# Reading an antibody interface with an ABM domain protein

The target is an ABM domain-containing protein from Erwiniaceae: MLMVVVKMKVSSADYARFKPLLVDNAAASLMEEGCFCFDIGELQEASPGSHAFLLYEVYQDREAFERHLTSAHFLSFDRQTAAMLQHKAIAFYQQIGK

The starting Fv, with heavy (HC) and light (LC) chains each numbered sequentially: VH: EVQLQQSGPELVKPGASVKMSCKASGYTSPWARMHWVKQKPGQGLEWIGYILPAGNLIKYNEKFKGKATLTSDKSSSTAYMELSSLTSEDSAVYYCARWGYDVYWGQGTLVTVSA VL: DIVMTQSPATLSVTPGDRVSLSCRASQSIENRLHWYRQKSHESPRLLIKYASELDSGIPSRFSGSGSGSDFTLSINSVEPEDVGVYYCQNIYSSPFTFGSGTKLEIK

The predicted pose of the binder on its target:
Amino acid sequence: MLMVVVKMKVSSADYARFKPLLVDNAAASLMEEGCFCFDIGELQEASPGSHAFLLYEVYQDREAFERHLTSAHFLSFDRQTAAMLQHKAIAFYQQIGK
Amino acid sequence: EVQLQQSGPELVKPGASVKMSCKASGYTSPWARMHWVKQKPGQGLEWIGYILPAGNLIKYNEKFKGKATLTSDKSSSTAYMELSSLTSEDSAVYYCARWGYDVYWGQGTLVTVSA
Amino acid sequence: DIVMTQSPATLSVTPGDRVSLSCRASQSIENRLHWYRQKSHESPRLLIKYASELDSGIPSRFSGSGSGSDFTLSINSVEPEDVGVYYCQNIYSSPFTFGSGTKLEIK
Repeated sequence: MLMVVVKMKVSSADYARFKPLLVDNAAASLMEEGCFCFDIGELQEASPGSHAFLLYEVYQDREAFERHLTSAHFLSFDRQTAAMLQHKAIAFYQQIGK
Repeated sequence: EVQLQQSGPELVKPGASVKMSCKASGYTSPWARMHWVKQKPGQGLEWIGYILPAGNLIKYNEKFKGKATLTSDKSSSTAYMELSSLTSEDSAVYYCARWGYDVYWGQGTLVTVSA
Repeated sequence: DIVMTQSPATLSVTPGDRVSLSCRASQSIENRLHWYRQKSHESPRLLIKYASELDSGIPSRFSGSGSGSDFTLSINSVEPEDVGVYYCQNIYSSPFTFGSGTKLEIK
């Protein structure tokens, strides 16, 4: 399985609008056949004026992740949040533990 | 307004390499995928690959592995494609594109390989 | 690779005609199909996204239908500015293949 970790930061000004969009995208993503996990965490001790999020996603394989990236719910989320992001990073992990 | 501005036309000799650029501007995410497409004169569209800058993930069409090399510079929102070992079969217009919720295409870069 | 088969290769019509362009995928791609029109010396322009959703700014005479492996682009009443080559594109998985195109001409 493919494990995907996403880190994102937004300003306090965008926080109230960003959070429900992220939650809605997570819910829609879990409806995808190849998406097995989509957990959202918010950093508890954030820097002043900034909010950081960690997403933990699990997909069947890279093809399932690619289909996620072309889904209507992801593209809608990305369009609506692109200007809010101060930072975004994606890391990919191969599952090595049972 | 989102715009994809590509580098100018290239006239090159067989066996050389060429590197072209695609700069994204406007409210598009600098971390989003950038796709590349080839179109030979009077012919259809052929997907080359994409680069996902946020994850340093690159996917190639198998037909273009070893021919095309995709890179990006997140700080300038610019994607690059290098074509190596050029032959007359590489003479084409090359597009960059963003296929997000809204779809954007660059204006194309004409590459002409001539002895 | 998902093969996209378009027909007809060329379609010659009179302004005002109703036309249908076909695109068939070699496997199910759900509704993950885009339609483009490309005029001479221009970049492709998106017409229809996700098989049936009209892109912003595209005239309502254009429509798309189908799902799975069979898709249709319809033009209710062809206008002279509709001349060009129409491509369907698989957006289901890479390689994100295009059909070979349907050339629309005015008689």

Every structure and binding effect described here is a computational prediction, not a measurement.

## The helix around target E66 and the strand around I90

Round 1 makes three swaps: HC A32->D, HC I58->D and LC S93->V. Neither HC residue has a steady contact beforehand, and LC S93 only grazes target E66. The calculation favors the trio, and it becomes the best design so far. LC V93 packs against target E63 and R67, and the HC D58 backbone hydrogen-bonds to target R62. These gains may outweigh placing HC D32 near the like-charged target D78, though no single swap can take the credit.

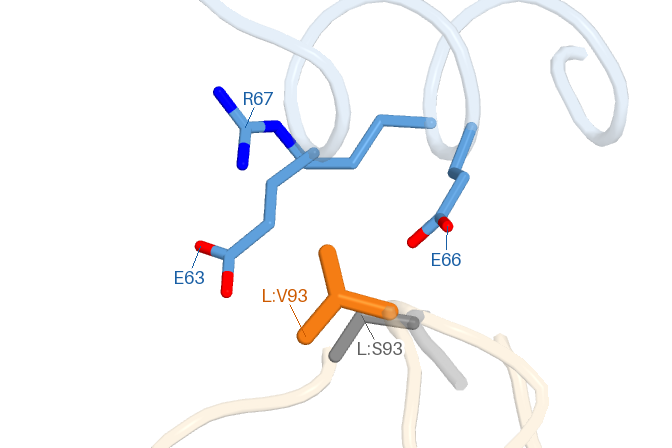
LC S93->V beside target E63, E66 and R67, with the old side chain gray, the new one orange and the target blue. In every panel, a dashed line is a polar contact in that particular model; the text counts only contacts that most of the models share.

Round 2 pairs HC L57->F with LC F96->T. The leucine rests on target R62, F65 and F92, and the phenylalanine on target E66. Predicted binding is much weaker, so both are dropped. HC F57 keeps the old contacts and adds target L2, but LC T96 has no steady partner. Threonine may be too short to cover the helix.

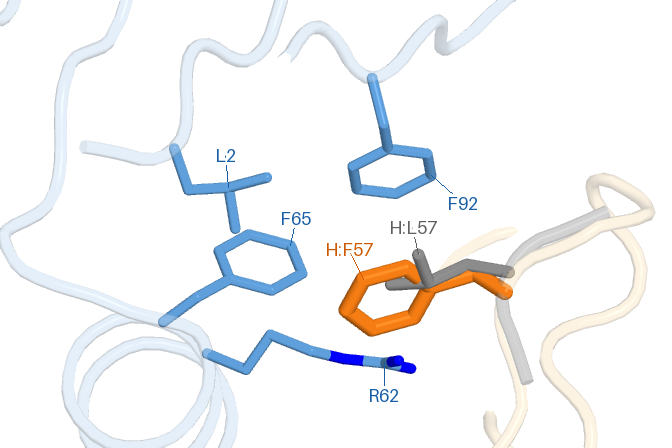
HC L57->F with target L2, R62, F65 and F92.

Round 3 tries HC K59->E and LC R32->N. The lysine forms a salt bridge with target E66, while the arginine brushes target R67, T70 and S71. The pair ranks far worse and is set aside. HC E59 bridges to target R62 instead, HC L57 loses its packing there, and LC N32 only skims target T70. With one salt bridge traded for another, the contacts do not readily explain so large a drop.

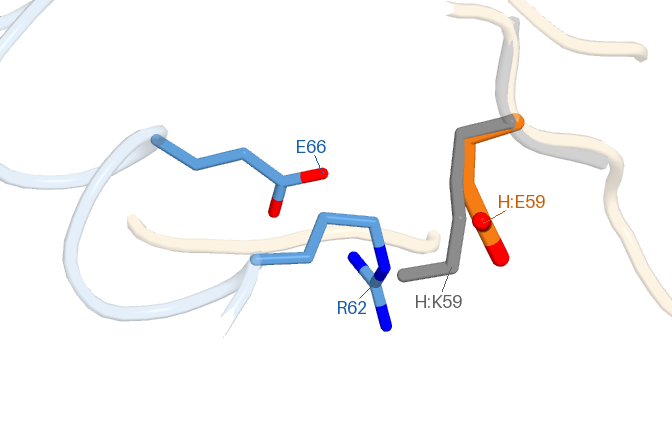
HC K59->E with target R62 and E66.

Round 4 combines HC G55->M, at a glycine lying lightly against target I90 and F92, with LC R32->H. This variant is strongly disfavored by the calculation and is discarded. HC M55 packs on target I90, but HC Y50, L52 and L57 each lose a packing contact, and LC H32 makes only glancing ones. Methionine may crowd its loop, or the arginine may be missed.

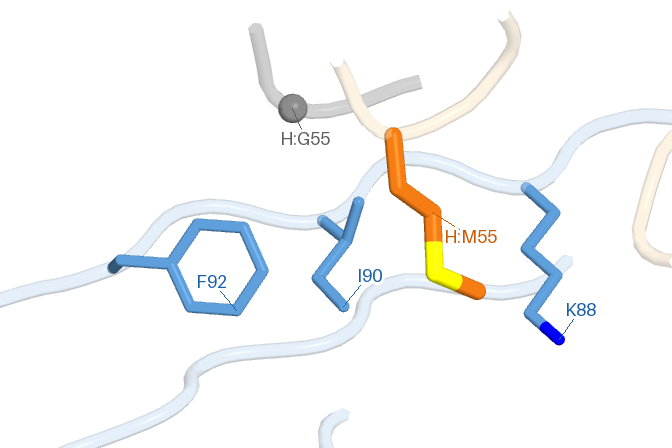
HC G55->M with target K88, I90 and F92.

## CDR-H1 and the pocket between helices and sheet

Round 5 introduces HC W31->L and HC Y50->Q. The tryptophan sits among target L69, F74, L85 and I90, and the tyrosine both packs on and hydrogen-bonds to target E66. The predicted effect is negative, and neither swap stays. HC L31 no longer reaches target L85, while HC Q50 keeps the hydrogen bond without the packing. Removing two aromatic rings probably leaves the surfaces less well filled.

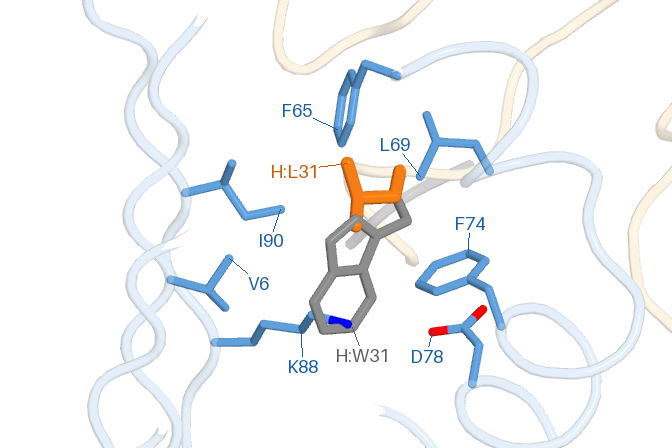
HC W31->L among target V6, F65, L69, F74, D78, K88 and I90.

Round 6 changes the same pocket tryptophan alone, with HC W31->Y. The swap is expected to enhance affinity and joins the best design so far. HC Y31 gives up target L85 but keeps L69, F74 and I90, adds V6, M8 and F65, and hydrogen-bonds to E57. Nearby, HC T28 gains two hydrogen bonds to target K88. The narrower ring seems to fit deeper, bringing its hydroxyl to an acidic partner that neither tryptophan nor leucine engages.

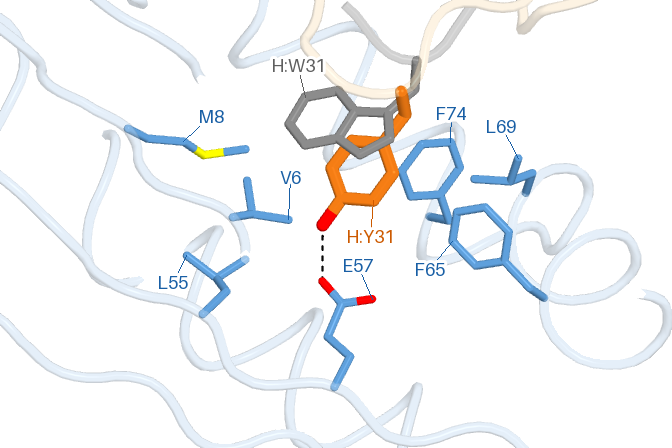
HC W31->Y among target V6, M8, L55, E57, F65, L69 and F74.

Round 7 tests HC P30->T, replacing a proline that lies against target K88 and I90. It ranks far worse, so proline stays. HC T30 holds only target K88, and the bonds from HC T28 to target K88 and from HC Y31 to target E57 disappear. Proline restricts the backbone, so it probably holds both neighbors in position.

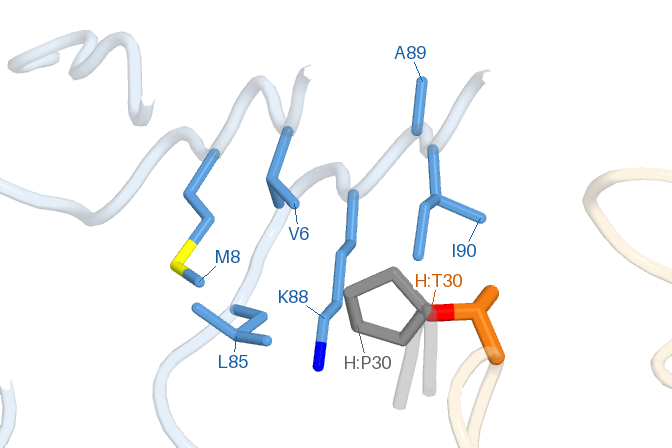
HC P30->T with target V6, M8, L85, K88, A89 and I90.

## The CDR3 loops and the target helices

Round 8 makes the single swap LC S94->G. This serine hydrogen-bonds to target E66 through both its backbone and its side chain. Predicted binding weakens sharply, and the serine is kept. LC G94 retains only the backbone bond, and the distant HC T28 loses one bond to target K88. The missing hydroxyl is the likely cost, perhaps along with a floppier loop.

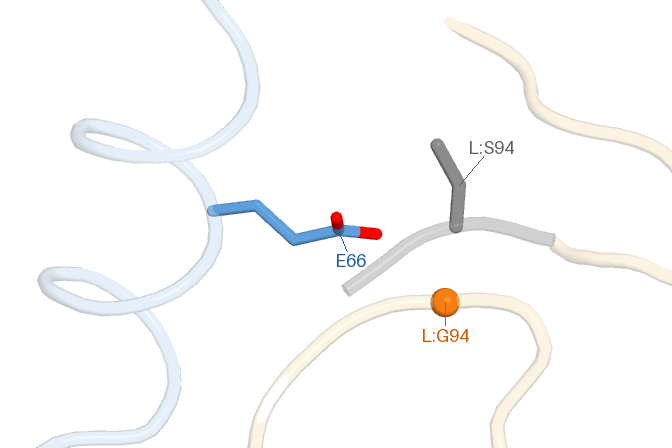
LC S94->G beside target E66.

Round 9 combines HC P30->T and LC S94->G with HC Y101->G. The proline and serine start with the contacts just described, and HC Y101 packs on target L75 and R79 and hydrogen-bonds to R79. The calculation heavily disfavors the set, which is abandoned. The complex cannot be modelled with confidence, so no new contacts can be read. Two of these swaps are already costly alone, which obscures the tyrosine's share.

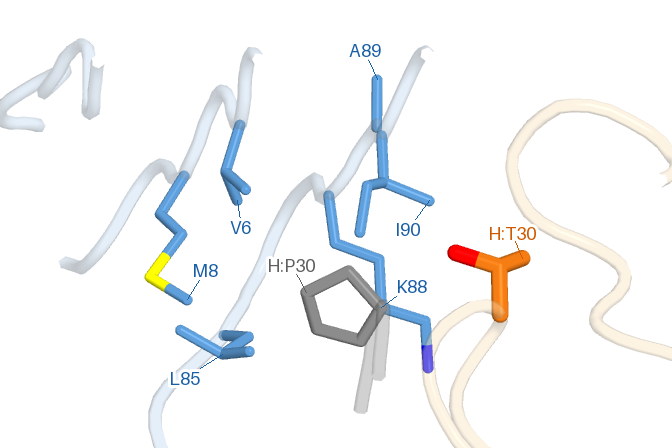
HC P30->T, laid onto the earlier design's pose, with target V6, M8, L85, K88, A89 and I90.

Round 10 tries LC P95->Q, at a residue with no lasting target contact. The predicted effect is strongly negative, and the swap is not adopted. LC Q95 finds no partner either, yet HC T28 and S29 lose their hydrogen bonds to target K88 and D78. Local contacts do not explain this. A proline here commonly shapes CDR-L3, so replacing it may shift how the whole antibody sits.

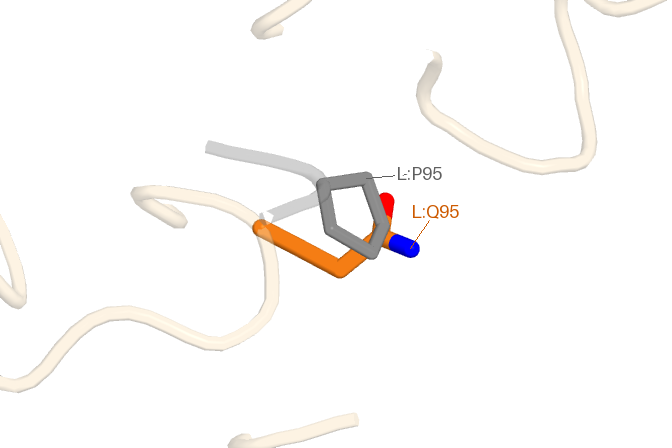
LC P95->Q, with no target residue close enough to draw.

Round 11 applies HC Y101->G and LC S94->G, removing the side chains that meet target L75 and R79 and target E66, respectively. The design ranks far worse and goes no further. Again, no reliable pose emerges. Since LC G94 alone still gives one, the tyrosine probably helps anchor the complex.

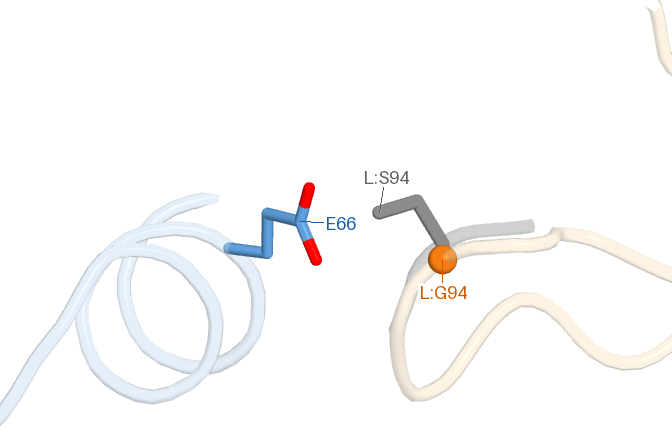
LC S94->G near target E66.

## CDR-H2 and its neighbors along the sheet

Round 12 brings together HC L52->M and HC G55->A. The leucine packs on target F92, and the glycine grazes target I90 and F92. The pair is expected to reduce affinity and is left behind. HC M52 reaches target I90 as well as F92, and HC A55 meets F92. However, HC Y31 loses its bond to target E57, and HC Y50 its packing on target E66. As in round 4, a side chain at HC 55 may displace its neighbors.

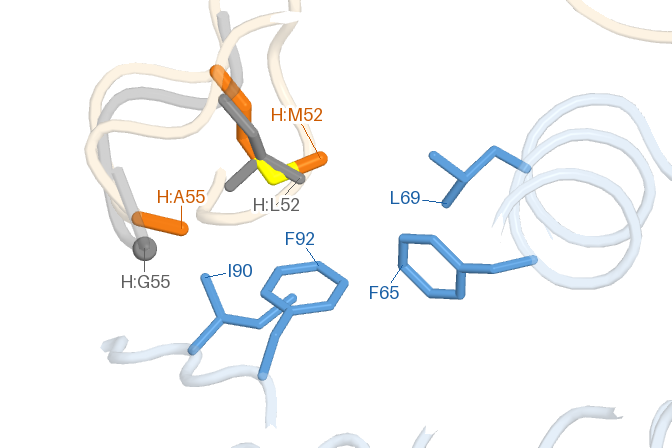
HC L52->M and G55->A with target F65, L69, I90 and F92.

Round 13 pairs HC L52->M, again at the leucine on target F92, with HC S29->G, which removes a hydrogen bond to target D78. Predicted binding is stronger, and both swaps enter the best design so far. HC M52 spans target F65, I90 and F92, while HC G29 lies lightly along target D78, A82, L85 and K88. HC D32 is no longer close to target D78, and LC R32 bonds to the target T70 backbone, although HC K59 loses its salt bridge. Fuller hydrophobic packing and less repulsion could both contribute, but neither swap is tested alone.

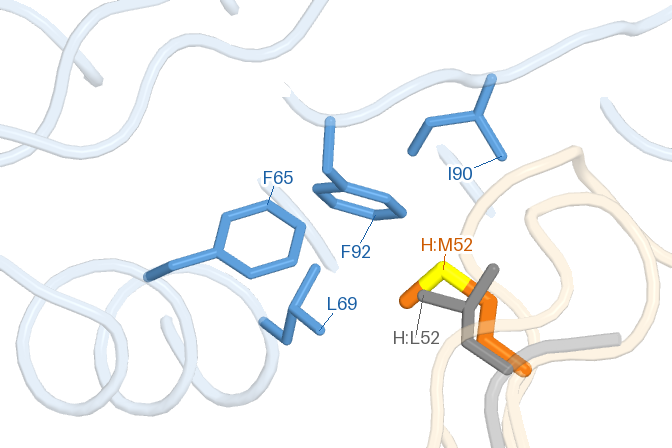
HC L52->M with target F65, L69, I90 and F92.

## Both sides of the interface

Round 14 makes HC G29->S, HC D58->I and LC S94->G. Beforehand, the glycine skims the patch around target D78, the aspartate's backbone bonds to target R62, and the serine holds target E66 twice. The combination is strongly disfavored by the calculation, and none of it carries forward. HC S29 regains target D78, but the repulsion from HC D32 returns. HC I58 keeps the backbone bond, which therefore does not require aspartate. LC G94 again lacks the hydroxyl bond and could explain much of the drop.

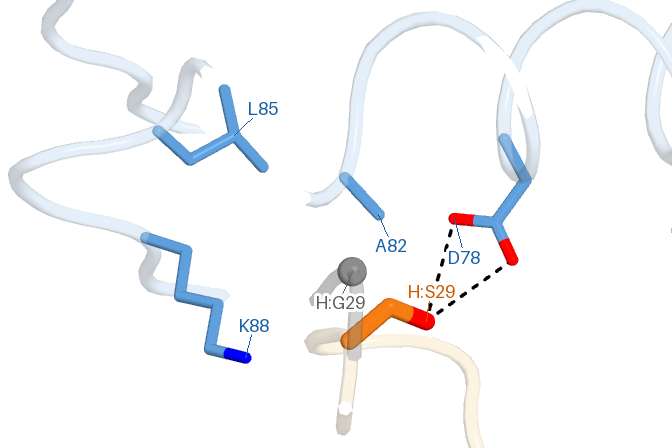
HC G29->S with target D78, A82, L85 and K88.

Round 15 tries LC Y92->V and LC S94->H, at the tyrosine lying on target R67 and the serine bonded to target E66. The predicted effect is large and negative, so both originals remain. LC V92 still touches target R67, and LC H94 packs on and hydrogen-bonds to target E66, but the backbone bond is gone. Serine may be valuable because it makes both bonds at once, though the smaller residue at LC 92 could also cost something.

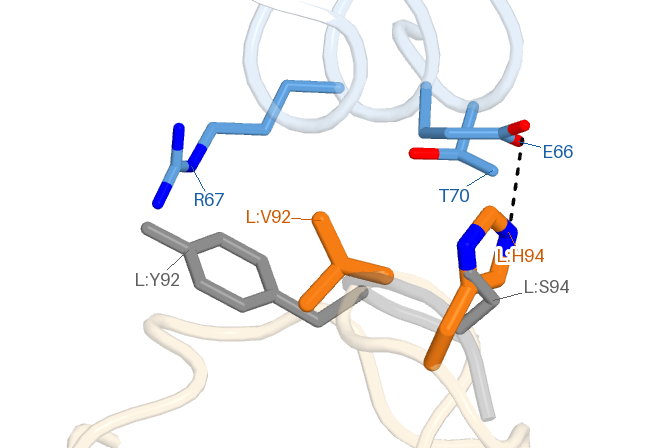
LC S94->H and Y92->V with target E66, R67 and T70.

Round 16 combines HC Y31->W with LC R32->Y. The tyrosine fills the pocket and bonds to target E57, while the arginine now bonds to the backbones of target R67 and T70 and to the T70 side chain. The variant ranks far worse and is not kept. HC W31 stays in the pocket without the target E57 bond, and HC T28 lets go of target K88. LC Y32 offers only packing on target R67, T70 and S71. Lost hydrogen bonds at both sites probably contribute.

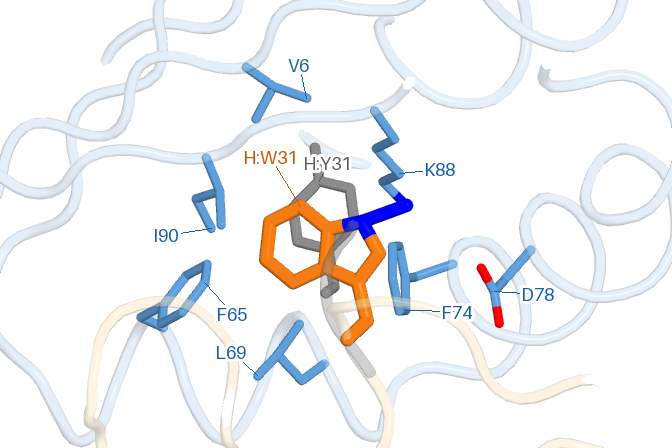
HC Y31->W among target V6, F65, L69, F74, D78, K88 and I90.

## What this target wants from a binder

The best design overall comes from round 13. It carries HC S29->G, W31->Y, A32->D, L52->M and I58->D, plus LC S93->V, and ranks far better than the start, with a confidently predicted interface.

Its sequence is: VH: EVQLQQSGPELVKPGASVKMSCKASGYTGPYDRMHWVKQKPGQGLEWIGYIMPAGNLDKYNEKFKGKATLTSDKSSSTAYMELSSLTSEDSAVYYCARWGYDVYWGQGTLVTVSA VL: DIVMTQSPATLSVTPGDRVSLSCRASQSIENRLHWYRQKSHESPRLLIKYASELDSGIPSRFSGSGSGSDFTLSINSVEPEDVGVYYCQNIYVSPFTFGSGTKLEIK

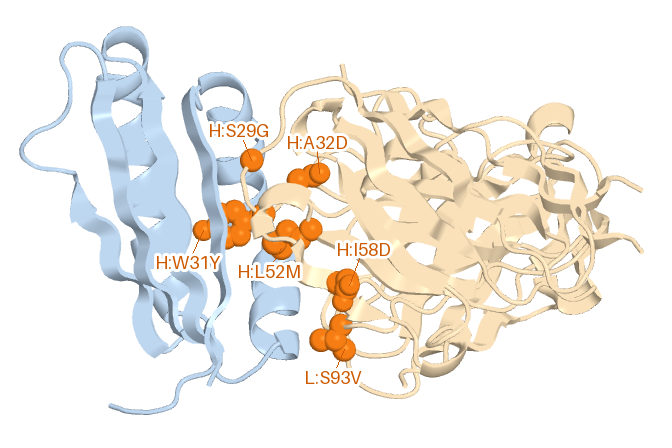
The whole final complex, with the target pale blue, the binder pale orange and side chains that differ from the start as orange spheres.

The predictions favor tyrosine at HC 31, with its ring in the hydrophobic pocket and its hydroxyl on target E57, supported by proline at HC 30. They also favor serine at LC 94, bonded twice to target E66, and proline at LC 95. Single swaps support these four choices.

Evidence from combined swaps points to a flexible hydrophobic side chain at HC 52 across target F65, I90 and F92, valine at LC 93, and glycine at HC 29 and 55. It also supports keeping arginine at LC 32 to donate hydrogen bonds around target T70, aromatic rings at HC 50 and LC 96 beside target E66, and tyrosine at HC 101 against target L75 and R79.

The calculations argue against replacing either proline, shrinking those aromatic residues, adding bulk at HC 55, or accepting extra packing at the expense of the hydrogen bonds to target E57, E66 and K88.